# A minibinder for the activation domain of a methionine synthase

A tyrosine on one of the target's helices lay at the centre of this site, offering an aromatic ring and a hydroxyl group. The target was the activation domain of vitamin B12 dependent methionine synthase from Butyrivibrio. All structures and binding effects here were computed rather than measured, and they may be mistaken.

The target sequence: MYFEPVEVSLDENCLSDLIRRYHFNDNDKKDIVRLYKQLYPRVHAIFHYVIEKGSIYVIASLGRGIDSLQDSFLKKGDIQKAYIIDCLGIQLLDKAYEGIDDRIHELTGMYVGDYTFVGDERLPLQTMPDIMRKLGQKKIRCNNAYVLTPKKSVLFKADLSKDKVHKSDMCSMCGNKDCANRSCQV

The starting minibinder, 63 residues long: DRRERERRELKELRELLMELIELIFRFSSQTGRHKEFGKPIKELVEALQKFIDEVEEEERRER

Predicted structure:
């Protein structure tokens, strides 16, 4: 069992997109930038995978450092800052997916398709114990309620292809039909 | 001792709501559905923040 590191960061455009995406006010921008600077050195994105019959199962995490920062705000009753940390973590995971796809291509020569996360109809939560056993790793844990630890950890399946694939855009992955900032063109 | 029971019940409710928001944060990212529920989650966060602030203010007044 061996985890691969992934370099992740958010630039100014990513932070501005976060404001729009999560409906923050422009007045929140200073807090978001400040919190990102506190968060960034605590993030240690890693992933592991197994390949089974043309599919790949991936488990990934930002590590425990984001958990401790978010918990410090929750202990203080500062739910707003804990939420900002959560949104930053989600954005960092989105960046990690790009690096994971690239690294898997470097290692296997294959292209990763659209992600199916555990909890989807096509990948029920009850399948998690078997998938976790196939992954054979102990850094990311799953409890009896199918909750992963550390807090910003994900488990997903994708098809692999020898040909480059076009992934679904952010709007289709979002599933929000009423997205006000729908900029995706067919 | 009705007031003491009410204070204990409010403290317990606060703790349950903090646990709930924690689970919402974890499941929204784990399922990949965080983008679907961004606005409802933000509204919940704002409502919970207001509630927590009110409970803490009442605790200060009763000291």
């Amino acid at each position: 069992m061996y985890f691969e590191p992934v370099e992740v960061s958010l630039d100014e455009n990513c932070l501005s997109d976060l404001i729009r995406r999560y409906h923050f006010n422009d007045n929140d921008k200073k807090d978001i930038v400040r919190l990102y600077k506190q968060l960034y050195p605590r993030v240690h994105a890693i992933f592991h995978y197994v390949i089974e019959k043309g599919s790949i199962y991936v488990i990934a995490s930002l590590g425990r450092g984001i958990d401790s920062l978010q918990d410090s705000f929750l202990k203080k009753g500062d739910i707003q800052k804990a939420y900002i940390i959560d949104c930053l973590g989600i954005q960092l995971l989105d960046k990690a997916y790009e690096g994971i796809d690239d690294r898997i291509h470097e290692l296997t020569g294959m292209y990763v398709g659209d992600y199916t996360f555990v909890g989807d109809e096509r990948l029920p939560l009850q399948t998690m114990p078997d998938i976790m056993r196939k992954l054979g790793q102990k850094k990311i844990r799953c409890n009896n309620a199918y909750v992963l630890t550390p807090k910003k950890s994900v488990l997903f399946k994708a098809d692999l292809s020898k040909d480059k694939v076009h992934k679904s855009d952010m709007c289709s992955m979002c599933g929000n039909k009423d997205c006000a900032n729908r900029s995706c063109q067919v | 001792d009705r007031r003491e029971r009410e204070r204990r019940e409010l403290k317990e409710l606060r703790e349950l709501l903090m646990e709930l928001i924690e689970l919402i944060f974890r499941f929204s990212s784990q399922t990949g559905r965080h983008k679907e529920f961004g606005k409802p989650i933000k509204e919940l966060v704002e409502a919970l923040q207001k509630f927590i602030d009110e409970v803490e203010e009442e605790e200060r007044r009763e000291r």

The binder met the target with two helices. On the first, Met18 and Phe25 made nonpolar contacts, while Glu22, Arg26, Ser29 and Gln30 reached the target's stretch from Tyr146 to Lys152. The second ran across that central tyrosine, target Tyr83, and on toward target Ile79. In each round, a script made one mutation in the working design, meaning the best design up to that point.

Round 1. Once K35R was in the second helix, predicted affinity was about the same. Binder Lys35 had formed a salt bridge with target Asp94 and touched Met170, but it also sat near the target's positive Arg21. The arginine gave all this up for a hydrogen bond to the backbone of target Cys171. Gains and losses may have cancelled, and the lysine stayed.

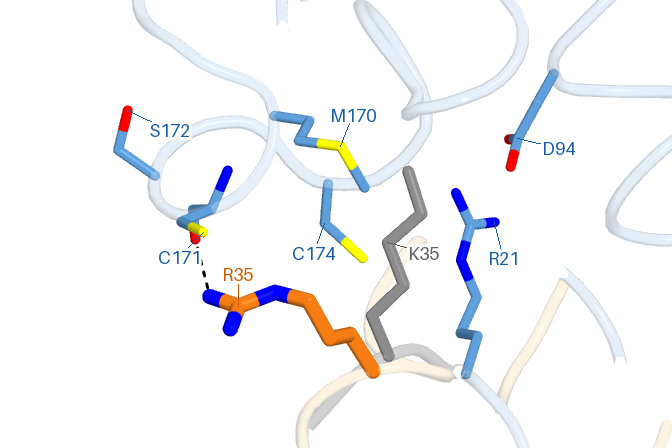
K35R, with the old side chain in gray, the new one in orange, and target residues including Arg21, Asp94 and Cys171 in blue. Throughout, dashed lines are the polar contacts of just the one model drawn; the description keeps to bonds found in a majority of the models.

Round 2. With S29K in the first helix, the binder was predicted to bind less readily. Ser29 had touched target Ile90 and hydrogen-bonded to Lys152. The lysine lost that bond, although it reached target Leu93 and bonded to the backbone of Lys151 and Ser153. Crowding a positive charge beside the target's lysines plausibly cost more than the new contacts repaid.

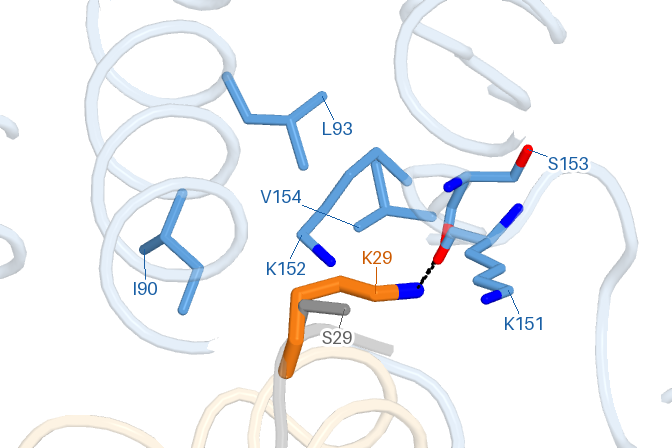
S29K among target Ile90, Leu93, Lys151, Lys152 and Ser153.

Round 3. Carrying H34Y, the binder formed a modelled interaction that roughly matched that of the working design. His34, early in the second helix, had rested against target Ile90. Tyrosine kept that contact and added a hydrogen bond to target Asp86. Elsewhere, binder Arg26 lost its bond to the backbone of target Leu148, perhaps offsetting the gain. The histidine stayed.

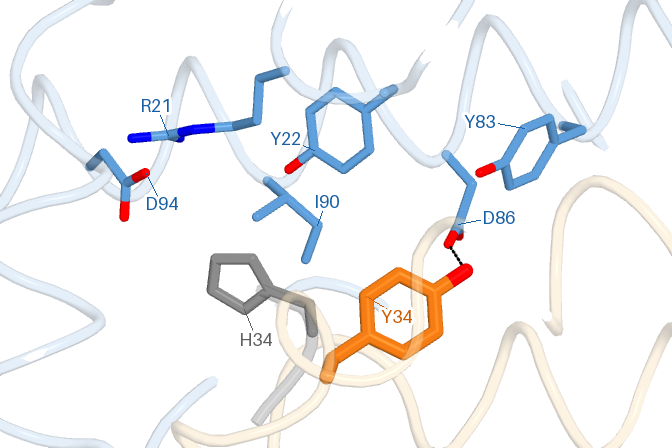
H34Y with target Tyr83, Asp86 and Ile90.

Round 4. The short version for L48V was likely no change in binding. Leu48, on the second helix, had only grazed target Ile79, and the shorter valine made no lasting contact. Binder Ile21 and Ile52 met Ile79 instead, which may have compensated. The mutation was not kept.

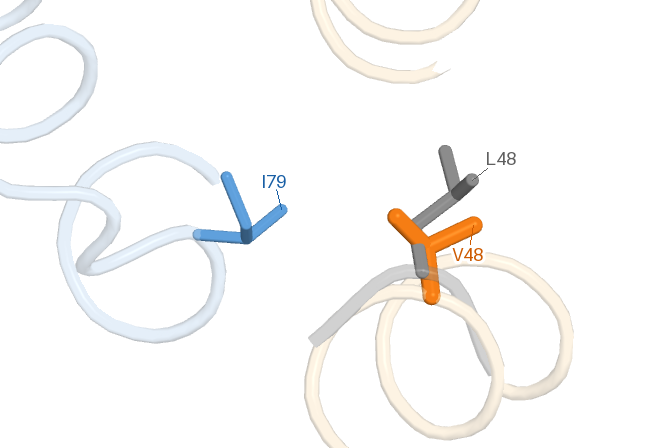
L48V beside target Ile79.

Round 5. Once I41A was in place, computed affinity was lower. Ile41, on the second helix, had leaned on target Tyr83. Alanine still touched that residue, but a lone methyl group presumably covered much less of the ring. A contact can survive a mutation and still be worth less.

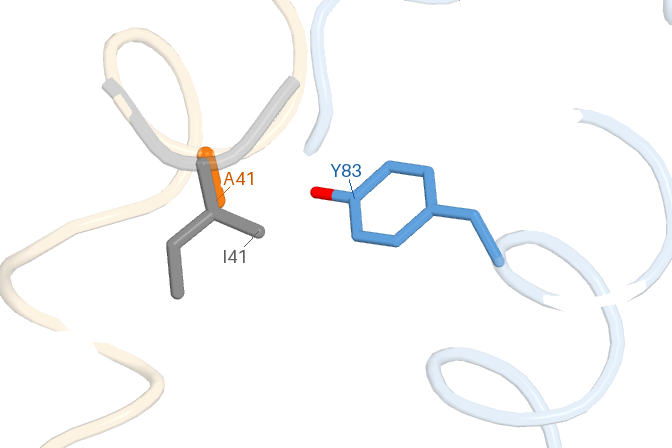
I41A beside target Tyr83.

Round 6. Given V45Y, the binder was expected to bind less readily. Val45, a helical turn beyond Ile41, had nestled among target Ile79, Gln80 and Tyr83. Tyrosine lost the contact with Gln80, and binder Gln49 stopped resting against that residue too. The ring was probably too bulky for the space.

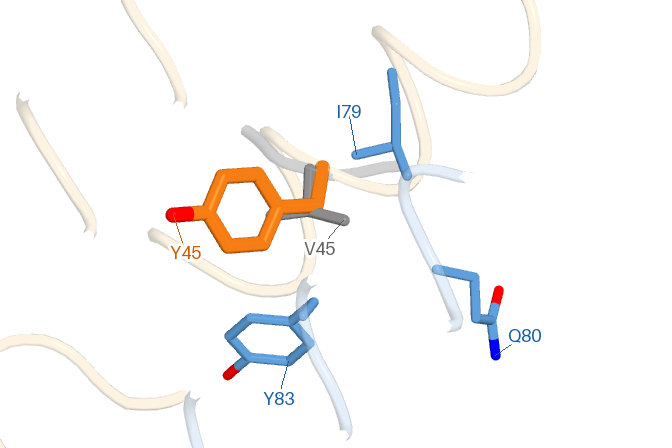
V45Y with target Ile79, Gln80 and Tyr83.

Round 7. Carrying F25I, the binder formed a weaker predicted interaction than the working design did. From the first helix, Phe25 had spanned target Ala82, Tyr83 and Asp86. Isoleucine no longer reached Ala82, which suggested that a broad, flat ring suited this helical surface better than a branched chain.

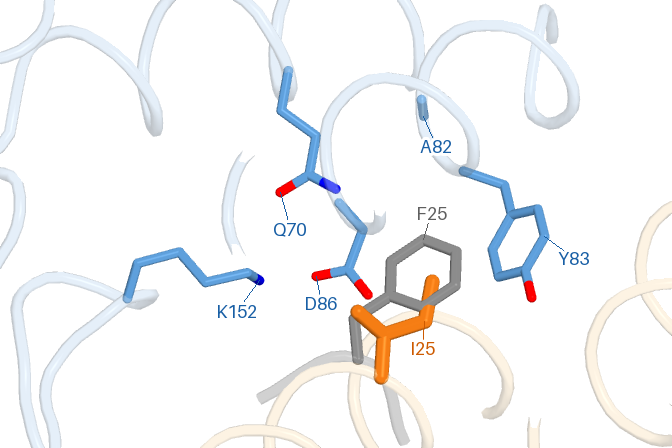
F25I with target Ala82, Tyr83 and Asp86.

Round 8. For F25Y, in short, binding was likely worse. Tyrosine kept the phenylalanine's contacts and even added a hydrogen bond to the backbone of target Ile79, so the contacts alone did not explain the result. Perhaps stripping water from the hydroxyl cost more than the bond returned. Phe25 stayed.

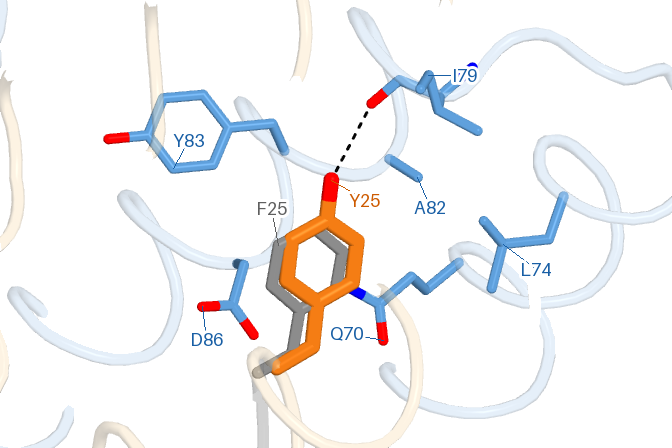
F25Y with target Ile79, Ala82, Tyr83 and Asp86.

Round 9. Once E56S was in the sequence, predicted affinity was essentially unchanged. Glu56, far along the second helix, had merely brushed target Lys76 and Gly77, and serine found no steady partner. The position seemed too peripheral to matter much, and the glutamate remained.

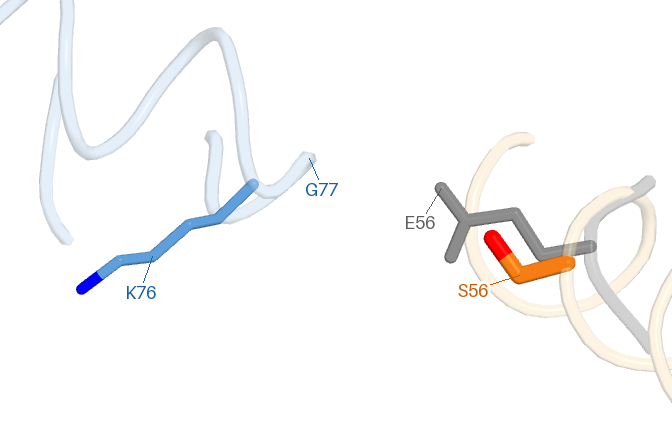
E56S near target Lys76 and Gly77.

Round 10. With Q49N, the binder was predicted to bind far less readily. Gln49, on the second helix, had hydrogen-bonded to the backbone of target Gly77, Ile79 and Gln80, where a loop enters a helix. The mutant could not be placed reliably on the target, so its contacts were unknown. Asparagine carries the same amide on a chain one carbon shorter, and it probably could not reach those backbone groups.

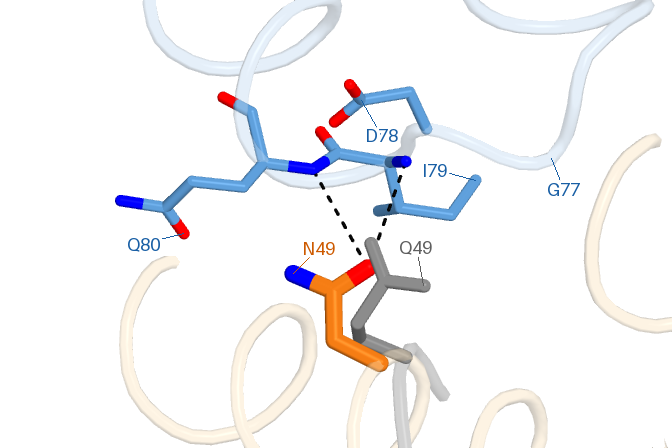
Q49N with target Gly77, Asp78, Ile79 and Gln80.

Round 11. Carrying H34W, the binder made a weaker modelled interaction than the working design. Histidine had lain against target Ile90, but tryptophan turned up against Ile79, Gln80 and Tyr83, with the binder docked differently. Since tyrosine had been tolerated here, the larger double ring may have exceeded the room available.

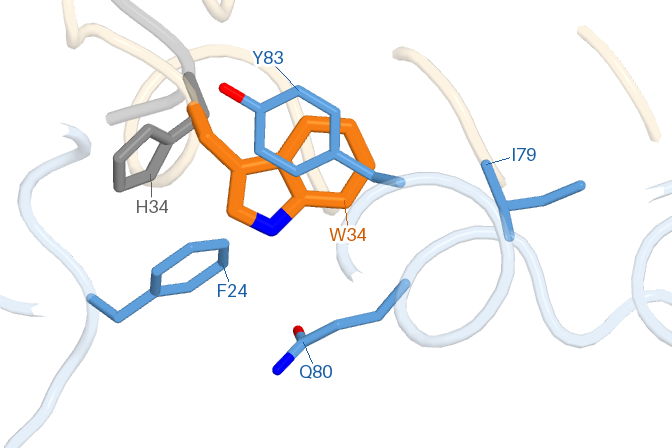
H34W, with the old binder laid onto the new pose, beside target Phe24, Ile79, Gln80 and Tyr83.

Round 12. The short version for S28T was likely better binding, and this became the working design. Ser28, on the first helix, had only skimmed target Asp86 and Ile90. Threonine made no persistent target contact, and binder Lys35 lost its salt bridge to target Asp94. The contacts did not account for the gain, though the added methyl may have adjusted the binder's own packing.

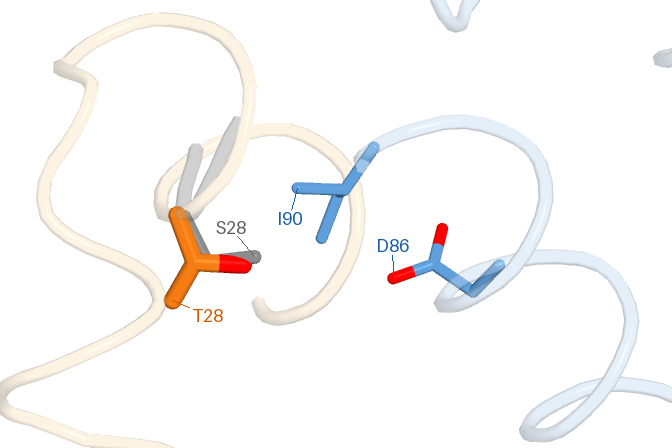
S28T near target Asp86 and Ile90.

Round 13. Once V45I was added to that design, computed affinity fell. Isoleucine touched target Ile79, Gln80 and Tyr83, just as valine had. Over on the first helix, however, binder Arg26 lost its hydrogen bond to target Thr149, and binder Glu22 lost its packing against target Lys151. Even one extra carbon may have shifted how the binder sat.

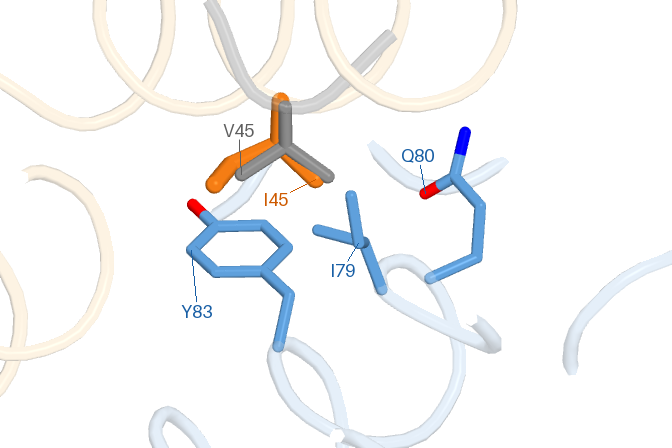
V45I with target Ile79, Gln80 and Tyr83.

Round 14. With R33Y, the binder was expected to bind less readily. Arg33, early in the second helix, had made only glancing contact with target Gly119 and Cys174, and tyrosine settled against nothing on the target. Farther away, binder Gln49 lost its packing against target Ile79. The local contacts offered no clear explanation, and the arginine stayed.

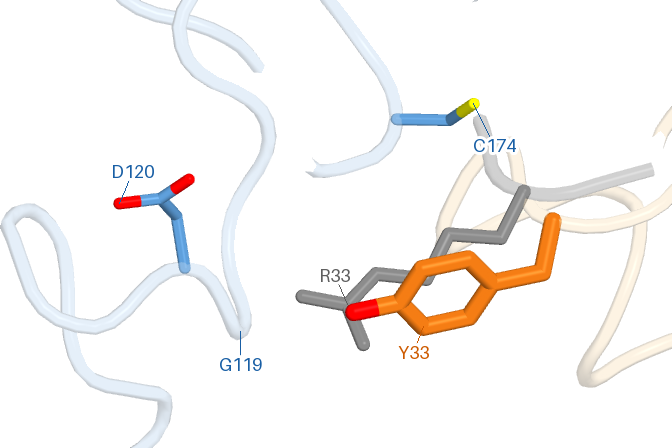
R33Y near target Gly119, Asp120 and Cys174.

Round 15. Carrying M18I, the binder formed a stronger predicted interaction than the working design, and the mutation was carried forward alongside S28T. Like methionine, isoleucine lay against target Leu74 and Ile79 from the first helix, and binder Ile52 now joined it on Ile79. A branched, less flexible side chain may have covered this hydrophobic patch while giving up less freedom of motion.

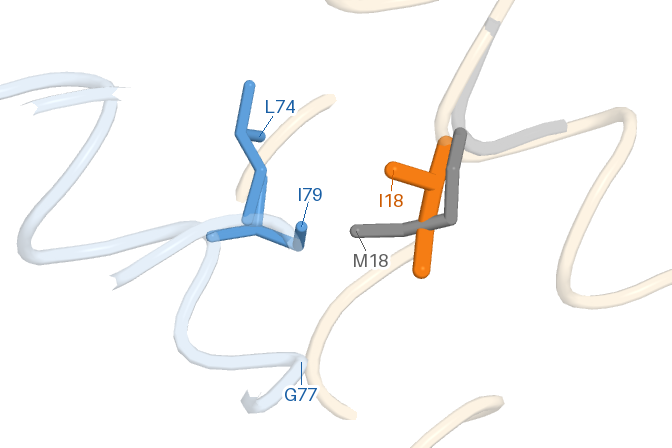
M18I with target Leu74, Gly77 and Ile79.

Round 16. For V45I, now on top of M18I+S28T, the short version was likely worse binding. Position 45 kept its contacts with target Ile79, Gln80 and Tyr83, but binder Ile18 came away from Ile79. Taken with the earlier mutations at this position, that suggested that extra bulk here disturbed contacts elsewhere.

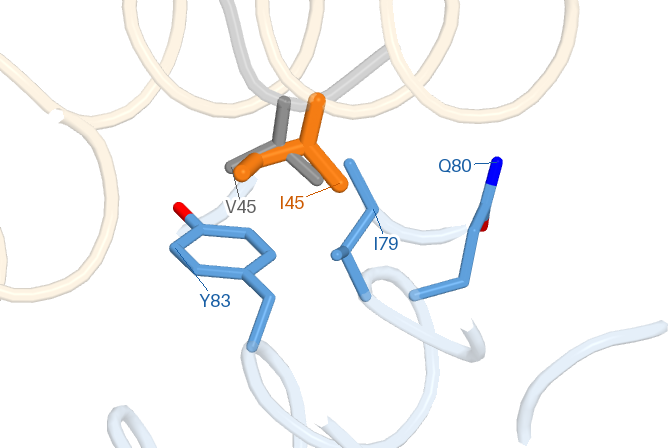
V45I among target Ile79, Gln80 and Tyr83.

Round 17. Once E22R was in the first helix, predicted affinity was far lower. Glu22 had formed a salt bridge with target Lys151 while sitting near the negative Asp71. Arginine reversed the arrangement, pairing with Asp71 and bringing its positive charge close to Lys151. The trade looked even on paper, so the pairing with Lys151 apparently mattered much more, perhaps because binder Arg26 already placed a positive charge there.

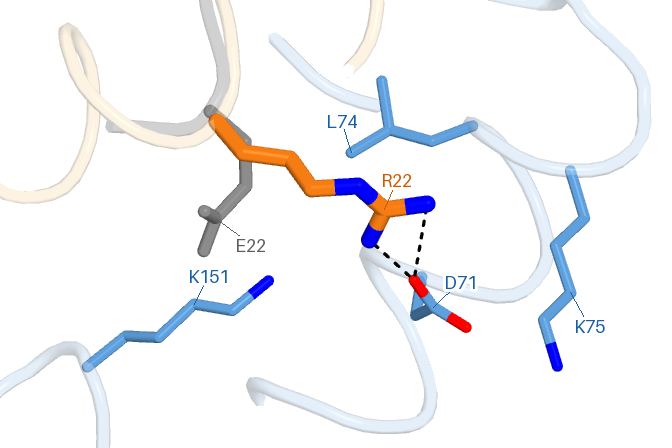
E22R with target Asp71, Leu74, Lys75 and Lys151.

The best design overall was M18I+S28T. It was predicted to bind far better than the starting design, and its interface was modelled with confidence.

Its sequence: DRRERERRELKELRELLIELIELIFRFTSQTGRHKEFGKPIKELVEALQKFIDEVEEEERRER

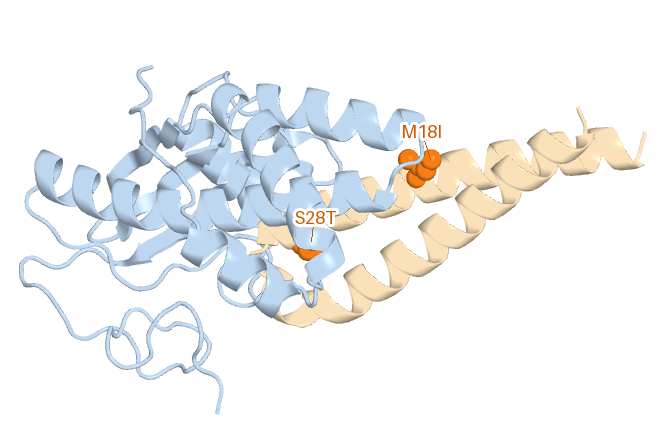
The whole final complex, with the target in pale blue, the binder in pale orange, and the side chains changed by M18I+S28T as orange spheres.

So what did this target want from a binder? The predictions favored closely fitted nonpolar side chains around target Tyr83 and Ile79. On the binder, that meant a plain phenyl ring at 25, isoleucine over alanine at 41, a compact valine at 45, and isoleucine at 18 against target Leu74 and Ile79. They also favored threonine at 28, for reasons the contacts left open.

Among the binder's polar residues, the predictions favored glutamine at 49, long enough to reach the target backbone from Gly77 to Gln80, and glutamate at 22, paired with target Lys151. Binder Arg26 and Gln30 hydrogen-bonded to the target strand around Leu148, but neither was ever varied. Positions 35, 48 and 56 tolerated the mutations tried, and 34 accepted tyrosine.

The changes to avoid, by these predictions, were above all a shorter amide at 49 and a reversed charge at 22. After those came extra bulk at 45, less bulk at 41, isoleucine or tyrosine at 25, lysine at 29, tyrosine at 33 and tryptophan at 34.